# Antibody Fv variants against a PadR-family protein

The target was the transcription regulator PadR N-terminal domain-containing protein from Bacillales.

Target sequence (residues unprefixed): MPRNDTIELGELTDSMLYILLALTEARHGYLIMQFVEELTNGRIKIGPASMYTIIKKLVNAQLIDPIDGDGKQKRYVITGQGRALVAEDLKRRQAIVDDARFILDGEGHR

Starting Fv (heavy chain H: and light chain L:, each numbered sequentially): VH: QVQLVQSGAEVKKPGASVKVSCKAFGYTFTDYDMHWVRQAPGQGLEWVGWIFIREGVTNYAQKFQGRVTMTRDTSISTAYMELSRLRSDDTAVYYCARSPIFSFTLDIWGQGTMVTVSS VL: DIQMTQSPSSVSASVGDRVTIACRASESINKLLNWYQQRPGKAPQLLIYAASNLESGVPSRFSGSGSGTDFTLTINSLQPEDFATYYCQQAFSSRLTFGGGTKLEIK

Structure prediction before any mutation:
Amino acid sequence: MPRNDTIELGELTDSMLYILLALTEARHGYLIMQFVEELTNGRIKIGPASMYTIIKKLVNAQLIDPIDGDGKQKRYVITGQGRALVAEDLKRRQAIVDDARFILDGEGHR
Amino acid sequence: QVQLVQSGAEVKKPGASVKVSCKAFGYTFTDYDMHWVRQAPGQGLEWVGWIFIREGVTNYAQKFQGRVTMTRDTSISTAYMELSRLRSDDTAVYYCARSPIFSFTLDIWGQGTMVTVSS
Amino acid sequence: DIQMTQSPSSVSASVGDRVTIACRASESINKLLNWYQQRPGKAPQLLIYAASNLESGVPSRFSGSGSGTDFTLTINSLQPEDFATYYCQQAFSSRLTFGGGTKLEIK
């Protein structure tokens, strides 16, 4: 039975999104954790087990590809489908921010 | 306004290397990927690889792995492709083409560089 | 790698004709397919991205459609400048591949 689990718009978790962003460049798995921690100034820390579970899901969904590494460990890189989904997800998240601002800021005051 | 300008034609012998340059004008060089695509005489388009300009990270077609190196110099907005151990079937026009970071759409192409490999 | 198959490999047509060019992917690429035009002796130029979106400056007589594995490029009312070779390209995977091209010749 083939197992290509599609990840649809709105199904990207924060960790999935940050891993995809880290893989806009080809990286070894270990460097993904470093990149996300540095980018977020420590707000997001992804452990090795969680990261490799997410990587497996992203590969199965065709959002990233494993590619030849420099030796012992695989590198991964985002696919064109992965890039497209990130772009749409950023638009979705921005719309949520805009809606929240509209309600919380009260529009027309301050 | 936006354009990519490539280095001139090269004639090489088998076993040599060639380095083709691609200079970008009219846009923020580090905001895009750069691809290299070749076309043998009378043939179709063949993707060689890409480089993410900001970080210098590369991804090559399997067929070129071990023979191609893509680099860039961001201070002069220039990308490079070097192909080593040349063979006669590497004779082709080599194009650079940029793509936006969020898609693999080759929206601007260089004029092409003819590389001829003959004994 | 995802194989891209174009058909026909060449087509002869007259100015004013309607022409349709097909592109098939070996696996689903959703709508992530681009079309390029290459005039003799020139670099390719982007025509259509994401299956159906016209690039800025491309005449409206060009259109694209399709999703999954089967895509078409249609040229309505051919003009003399449209006699060129057309390539499809999948943008779905981490390694790009092109179709073999379709040469459009004047009849």
């Amino acid at each position: 039975m083939p197992r290509n689990d599609t990840i649809e718009l709105g199904e990207l978790t924060d960790s999935m999104l940050y891993i995809l962003l880290a893989l806009t460049e080809a990286r070894h798995g270990y460097l993904i954790m470093q990149f996300v921690e540095e980018l977020t100034n420590g707000r997001i820390k992804i452990g090795p087990a969680s990261m490799y579970t997410i990587i497996k899901k992203l590969v199965n969904a065709q959002l990233i590809d494993p590619i030849d590494g420099d030796g012992k460990q695989k590198r991964y890189v985002i696919t064109g489908q992965g890039r497209a989904l990130v772009a749409e997800d950023l638009k979705r998240r921005q719309a949520i921010v805009d809606d929240a601002r509209f309600i919380l800021d009260g529009e027309g005051h301050r | 306004q936006v354009q990519l300008v490539q280095s001139g034609a090269e004639v090489k012998k088998p076993g040599a290397s060639v380095k083709v340059s691609c200079k970008a004008f009219g846009y923020t060089f580090t905001d895009y990927d750069m691809h290299w695509v070749r076309q043998a005489p009378g043939q179709g388009l063949e993707w060689v690889g890409w480089i993410f300009i900001r970080e210098g990270v590369t991804n090559y077609a399997q067929k070129f792995q071990g023979r191609v190196t893509m680099t860039r110099d961001t201070s002069i907005s220039t990308a490079y492709m070097e192909l080593s151990r040349l063979r006669s079937d590497d004779t082709a026009v080599y194009y650079c083409a940029r793509s936006p970071i969020f898609s693999f759409t080759l929206d601007i192409w260089g004029q092409g560089t003819m590389v001829t490999v003959s004994s | 790698d995802i194989q891209m198959t174009q058909s026909p490999s060449s087509v002869s047509a007259s100015v004013g004709d309607r022409v349709t060019i097909a592109c098939r992917a070996s696996e689903s690429i959703n709508k992530l397919l681009n079309w390029y035009q290459q005039r003799p002796g020139k670099a390719p130029q982007l025509l259509i991205y994401a299956a159906s979106n016209l690039e800025s400056g491309v005449p409206s007589r060009f259109s694209g459609s399709g999703s999954g594995t089967d895509f078409t490029l249609t040229i309505n009312s051919l003009q003399p400048e449209d006699f060129a070779t057309y390539y499809c390209q999948q943008a779905f995977s981490s390694r790009l591949t092109f179709g073999g091209g379709t040469k459009l010749e004047i009849k």

All structures and changes in binding described here came from computation, and none was measured.

## 1. L:N30S and L:F92L

The starting design served as the first template, the best design so far against which a variant was judged. Combining L:N30S in CDR-L1 with L:F92L in CDR-L3 was predicted to diminish binding sharply. In the template, L:N30 hydrogen-bonded to target Q81, while L:F92 lay against Q62 and Q81 and formed main-chain hydrogen bonds with G80 and Q81. The variant could not be placed reliably. Shrinking both neighbours of Q81 may have loosened the hold on its helix, although their effects could not be separated.

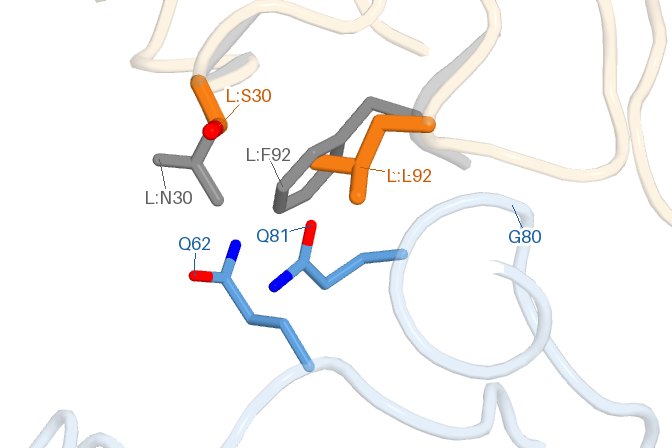
L:N30S and L:F92L overlaid on the template pose near Q62, G80 and Q81, with old side chains gray, new ones orange and target residues blue. Throughout, dashed lines are the polar contacts of just the one model drawn; some don't hold up in repeat predictions, and the text doesn't count them.

## 2. L:F92H and L:S93Y

The CDR-L3 pair L:F92H and L:S93Y scored far below the template. Both original residues had bonded through their backbones to that of target G80, and no dependable binding mode emerged after mutation. A smaller, more polar ring beside a bulky tyrosine could have disturbed this close approach of the main chains.

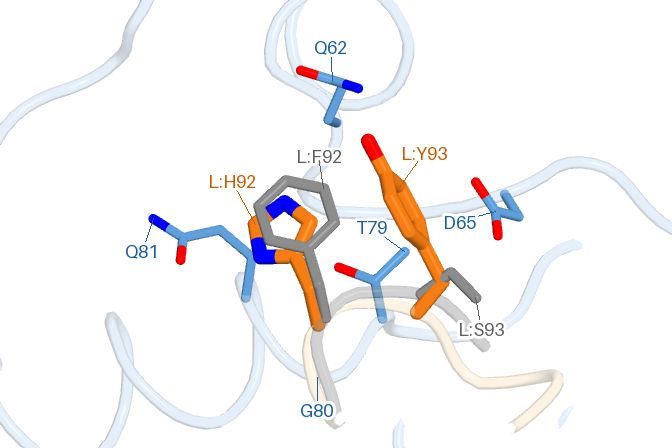
L:F92H and L:S93Y overlaid on the template pose near target Q62, D65, T79, G80 and Q81.

## 3. L:S93L

With L:S93L alone, predicted affinity was much lower. The serine had made a main-chain hydrogen bond to target G80, whereas the position of the leucine variant was uncertain. Since leucine has the same backbone groups, the cost presumably arose from its greater bulk or missing hydroxyl, either of which can alter how a loop sits.

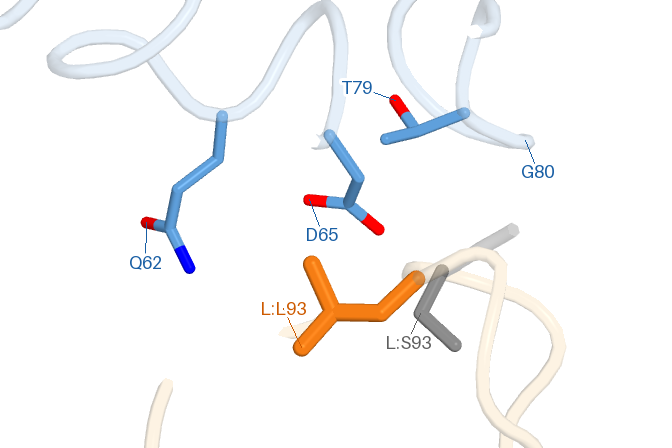
L:S93L beside target Q62, D65, T79 and G80.

## 4. H:T58I

The CDR-H2 mutation H:T58I was predicted to boost binding. Threonine had no persistent contact with the target, and isoleucine only grazed I67 on a target strand. A nonpolar side chain would suit that neighbour, but so slight a contact did not fully explain the gain. The variant became the template.

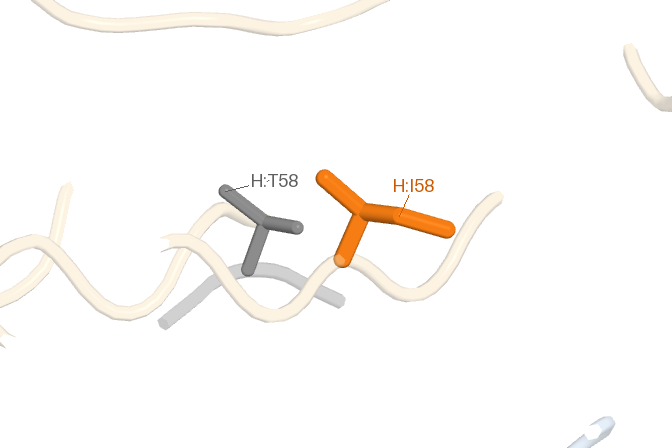
H:T58I, with no target residue near enough to be drawn.

## 5. H:V57K and L:N30Q

Together, H:V57K in CDR-H2 and L:N30Q in CDR-L1 were predicted to be severely damaging. H:V57 had rested on target loop residue A26, and L:N30 had hydrogen-bonded to Q81. No trustworthy complex was obtained for the variant. Lysine brought length and charge to a compact nonpolar contact, and glutamine extended the amide by a methylene group, so either could have been responsible.

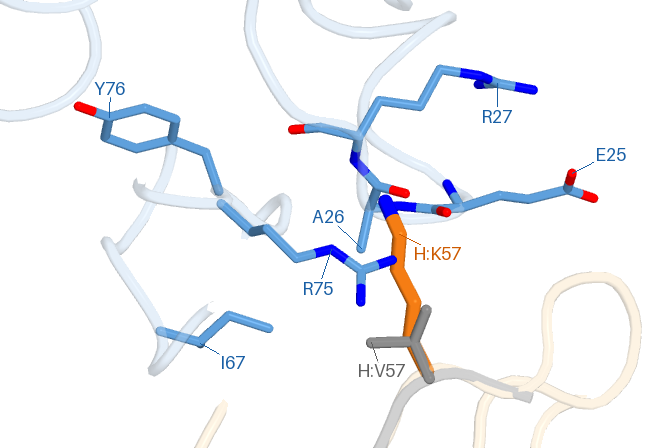
H:V57K overlaid on the template pose near target E25, A26, R27 and R75.

## 6. H:W50F and L:S94H

A variant carrying H:W50F in CDR-H2 and L:S94H in CDR-L3 was predicted to bind far more weakly. The tryptophan had covered target strand residue V77, while the serine hydrogen-bonded to D65 and fitted against D65 and T79. The new contacts could not be established. Phenylalanine may have fallen short of V77, or histidine may have crowded the space beside D65.

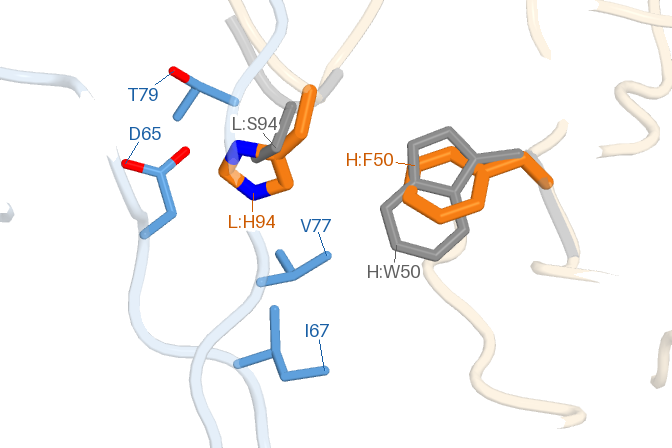
H:W50F and L:S94H overlaid on the template pose near target D65, I67, V77 and T79.

## 7. L:N30Q and L:S94T

Pairing L:N30Q with L:S94T gave a much lower predicted affinity. Both mutations preserved the functional groups of residues that had bonded to target Q81 and D65, yet the Fv found no convincing placement. Hydrogen bonds depend on distance and angle, so a longer amide or an added methyl group might have been enough to spoil them. Neither mutation was examined alone.

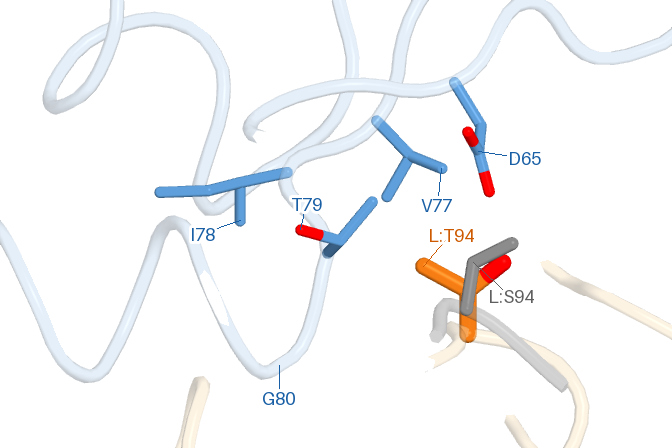
L:S94T overlaid on the template pose near target D65, V77, I78, T79 and G80.

## 8. H:V57S

H:V57S was predicted to be tolerated, leaving binding essentially unchanged. Where valine had leaned on target A26, serine lay against the adjacent E25. Elsewhere, L:S94 gained a backbone hydrogen bond to D65 and H:F102 lost its contact with V86. These shifts may have offset one another, and the template kept its valine.

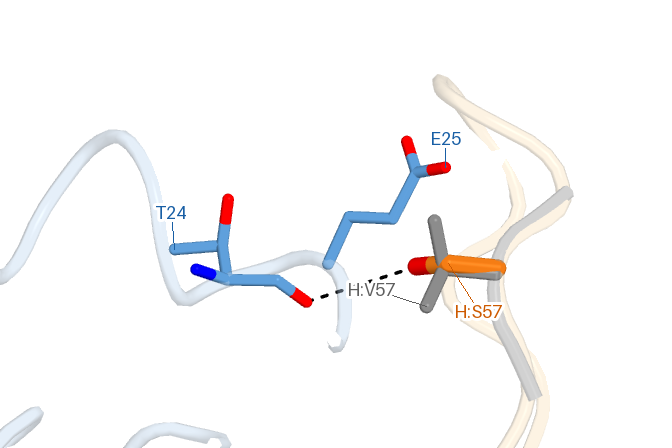
H:V57S near target T24 and E25, with the template overlaid on the variant's pose.

## 9. H:E55G and H:F102L

Introducing H:E55G in CDR-H2 with H:F102L in CDR-H3 was predicted to be advantageous. H:E55 had pressed against target E25, bringing like charges together, whereas glycine only brushed it. On the target helix, H:F102 had contacted V86, A87 and L90, and leucine instead met R83, V86 and A87. Relief of repulsion and a better-fitting hydrophobic side chain were both plausible causes. Both mutations entered the template.

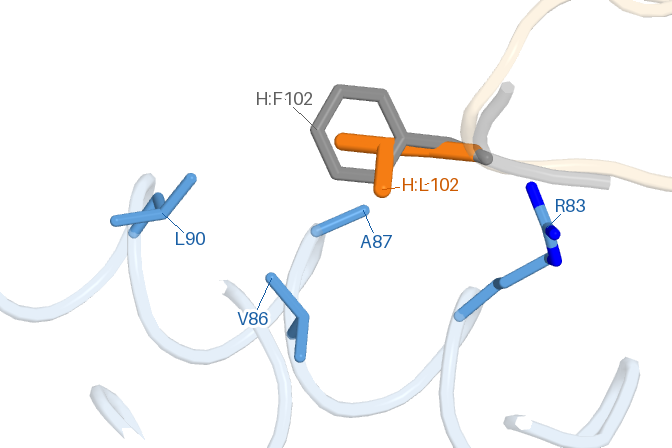
H:F102L beside target R83, V86, A87 and L90.

## 10. H:F52A and H:V57S

With H:F52A and H:V57S, both in CDR-H2, the Fv was predicted to bind much more tightly. The phenylalanine had lain across target T24 and E25, which alanine scarcely reached. H:V57, which in this template contacted E25 and R27, gave way to a serine that nestled against E25 and A26. It hydrogen-bonded to E25 through both backbone and side chain, and also to the backbone of A26. Nearby, the backbones of H:G55 and H:I58 gained bonds to E25 and R75 respectively, and H:N59 settled against I67.

Because H:V57S had been neutral in step 8, the serine probably needed a suitable setting. Removing the ring, perhaps helped by the earlier loss of H:E55, may have let the loop approach closely enough to form this polar network. Both mutations were carried into the template.

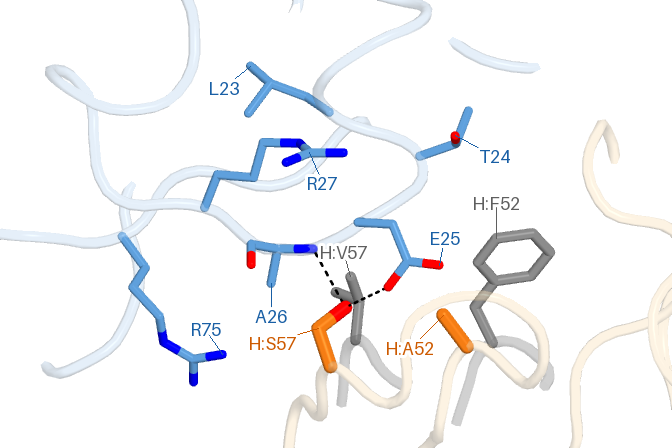
H:F52A and H:V57S beside target T24, E25, A26, R27 and R75.

## 11. H:S57Q and L:S93P

The combination of H:S57Q and L:S93P scored far below the template. The serines had bonded to target E25 and A26 from CDR-H2 and to G80 from CDR-L3, and their replacements yielded no reliable structure of the complex. Glutamine may have been too long for the first site. Proline, which restricts the backbone and lacks an amide hydrogen, may have disrupted the second.

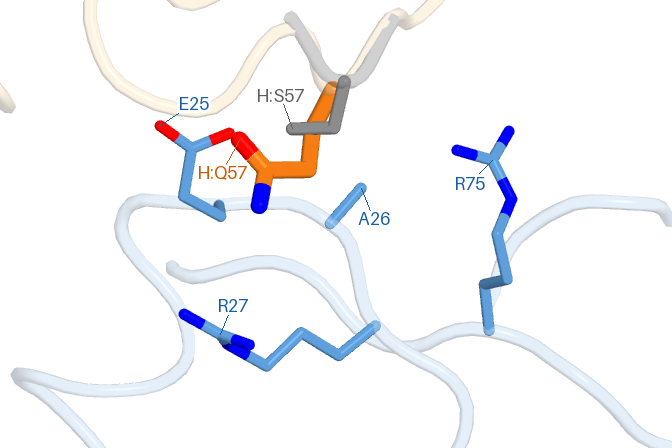
H:S57Q overlaid on the template pose near target E25, A26, R27 and R75.

## 12. L:S94D

The single mutation L:S94D was predicted to diminish binding greatly. Serine had hydrogen-bonded to target D65 and sat against T79. The variant's placement was too uncertain to assign contacts, but aspartate would have replaced a hydrogen-bond donor with a negative charge beside another carboxylate, making repulsion a likely cause.

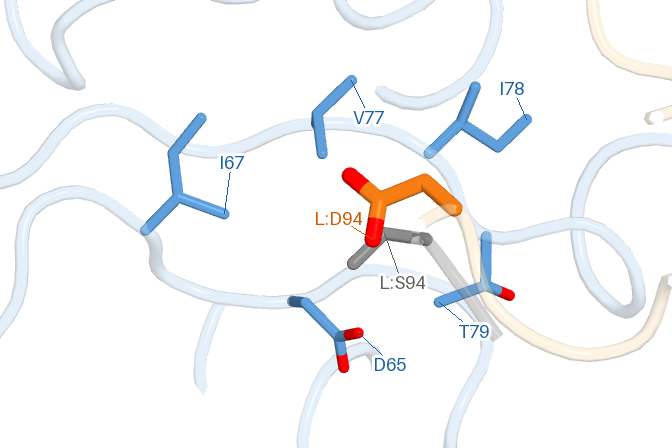
L:S94D overlaid on the template pose near target D65, I67, V77 and T79.

## 13. L:S93L

When L:S93L was applied to the current template, predicted affinity was lower. Leucine retained the main-chain bond to target G80, while the neighbouring L:S94 gained a backbone bond to D65 and lost its contact with T79, suggesting a small shift of the loop. The penalty was milder than in step 3, possibly because the remodelled heavy chain helped hold the complex in place.

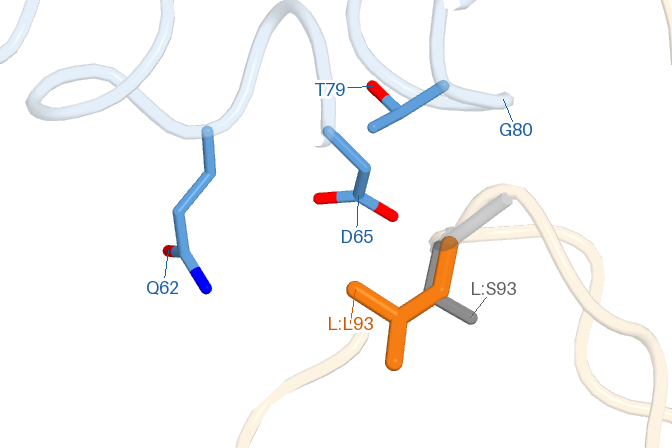
L:S93L with target Q62, D65, T79 and G80.

## 14. H:N59G and H:L102F

H:N59G in CDR-H2, together with the CDR-H3 reversion H:L102F, was predicted to be damaging. Glycine gave up the contact that asparagine had made with target I67. The restored phenylalanine touched A87 and L90, in place of leucine's R83, V86 and A87, and L:S94 gained a backbone bond to D65. Poorer packing on either the strand or the helix could have accounted for the decline.

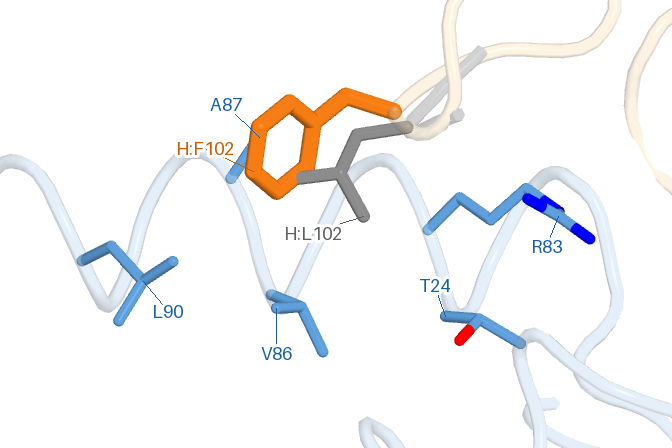
H:L102F beside target T24, R83, V86, A87 and L90.

## 15. H:I101V and L:F92W

The variant with H:I101V in CDR-H3 and L:F92W in CDR-L3 scored about level with the template. Valine preserved isoleucine's contact with target T24 and its backbone bond to R83. Tryptophan, like phenylalanine, lay on Q62 and Q81 and kept the main-chain bonds to G80 and Q81, although L:N30 lost its bond to Q81. Conserving branched and aromatic character apparently sufficed, but neither mutation was adopted.

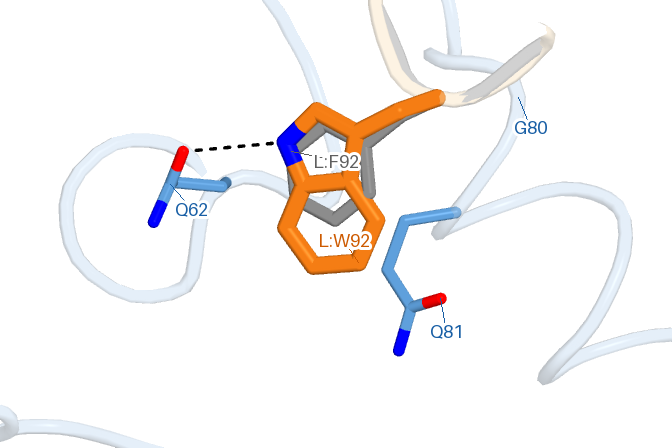
L:F92W beside target Q62, G80 and Q81.

## 16. H:F104D

After H:F104D in CDR-H3, the Fv was predicted to bind far more weakly. The ring had rested on target G80 and R83, where the absence of a glycine side chain probably left room for it against the helix. The variant was modelled in a different pose, with aspartate forming salt bridges to target K56 and K74. These ion pairs apparently could not compensate for losing the original arrangement.

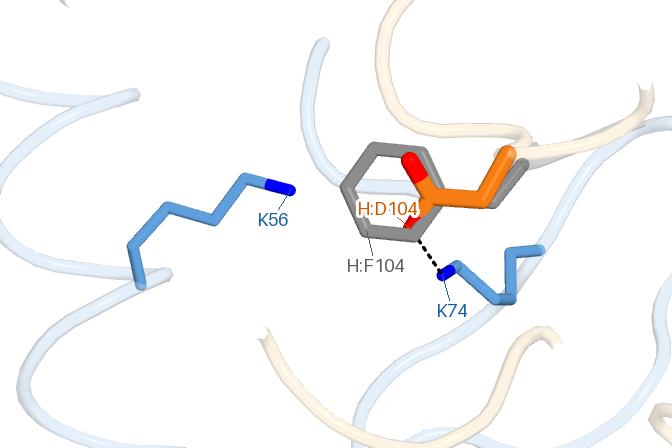
H:F104D near target K56 and K74, with the template overlaid on the variant's pose.

## 17. H:S57G

H:S57G was predicted to diminish binding. The serine's hydrogen bonds to target E25 and A26 disappeared, and glycine only skimmed those residues, although H:A52 now rested against E25. This isolated mutation supported a contribution from the serine itself, probably through its hydroxyl and perhaps by keeping the loop less flexible than glycine would. The template was retained.

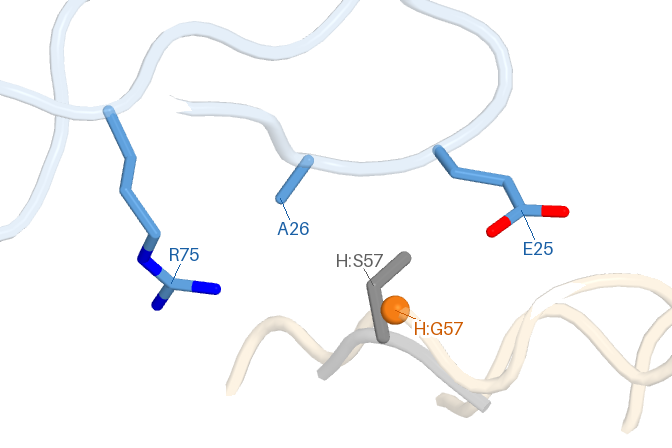
H:S57G beside target E25, A26 and R75.

## The final design and what the predictions favored

The best design overall was the template established in step 10. It carried H:F52A, H:E55G, H:V57S, H:T58I and H:F102L with an unchanged light chain. Its interface was modelled with confidence, and its predicted affinity was far higher than that of the starting Fv.

Final sequence: VH: QVQLVQSGAEVKKPGASVKVSCKAFGYTFTDYDMHWVRQAPGQGLEWVGWIAIRGGSINYAQKFQGRVTMTRDTSISTAYMELSRLRSDDTAVYYCARSPILSFTLDIWGQGTMVTVSS VL: DIQMTQSPSSVSASVGDRVTIACRASESINKLLNWYQQRPGKAPQLLIYAASNLESGVPSRFSGSGSGTDFTLTINSLQPEDFATYYCQQAFSSRLTFGGGTKLEIK

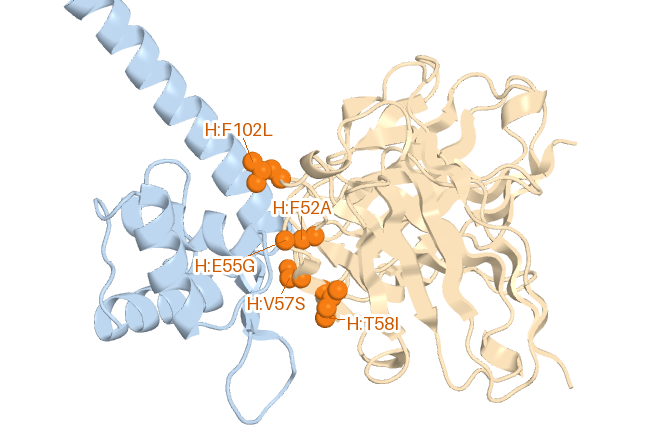
The whole final complex, with the target pale blue, the binder pale orange and side chains that differ from the start shown as orange spheres.

Along the target helix containing G80 to A87, the predictions favored hydrophobic packing supported by polar anchors. This meant an aromatic ring at H:F104, a branched aliphatic residue at H:I101 and phenylalanine or tryptophan at L:92. H:L102 also fitted here, although its benefit was never isolated. The salt bridge from H:D33 to R83, the packing of L:L32 on Q81 and A84, and the nearby bond from L:E27 to Q62 appeared in both the starting and final designs but were not probed.

Around target E25 and A26, the preferred CDR-H2 had small, uncharged residues: H:A52, H:G55 and a hydrogen-bonding H:S57. Beside them, H:W50 and H:N59 covered strand residues V77 and I67, and the backbone of H:I58 bonded to R75. In the light chain, the predictions favored short polar side chains, with L:N30 facing Q81, L:S93 at G80 and L:S94 at D65.

The clearest things to avoid were a negative charge at L:94 or H:104, the bulk of leucine at L:93 and removal of the serine side chain at H:57. Paired mutations argued, less directly, against an acidic residue facing E25, a large ring at H:52, long side chains at H:57 and changes of length at L:30.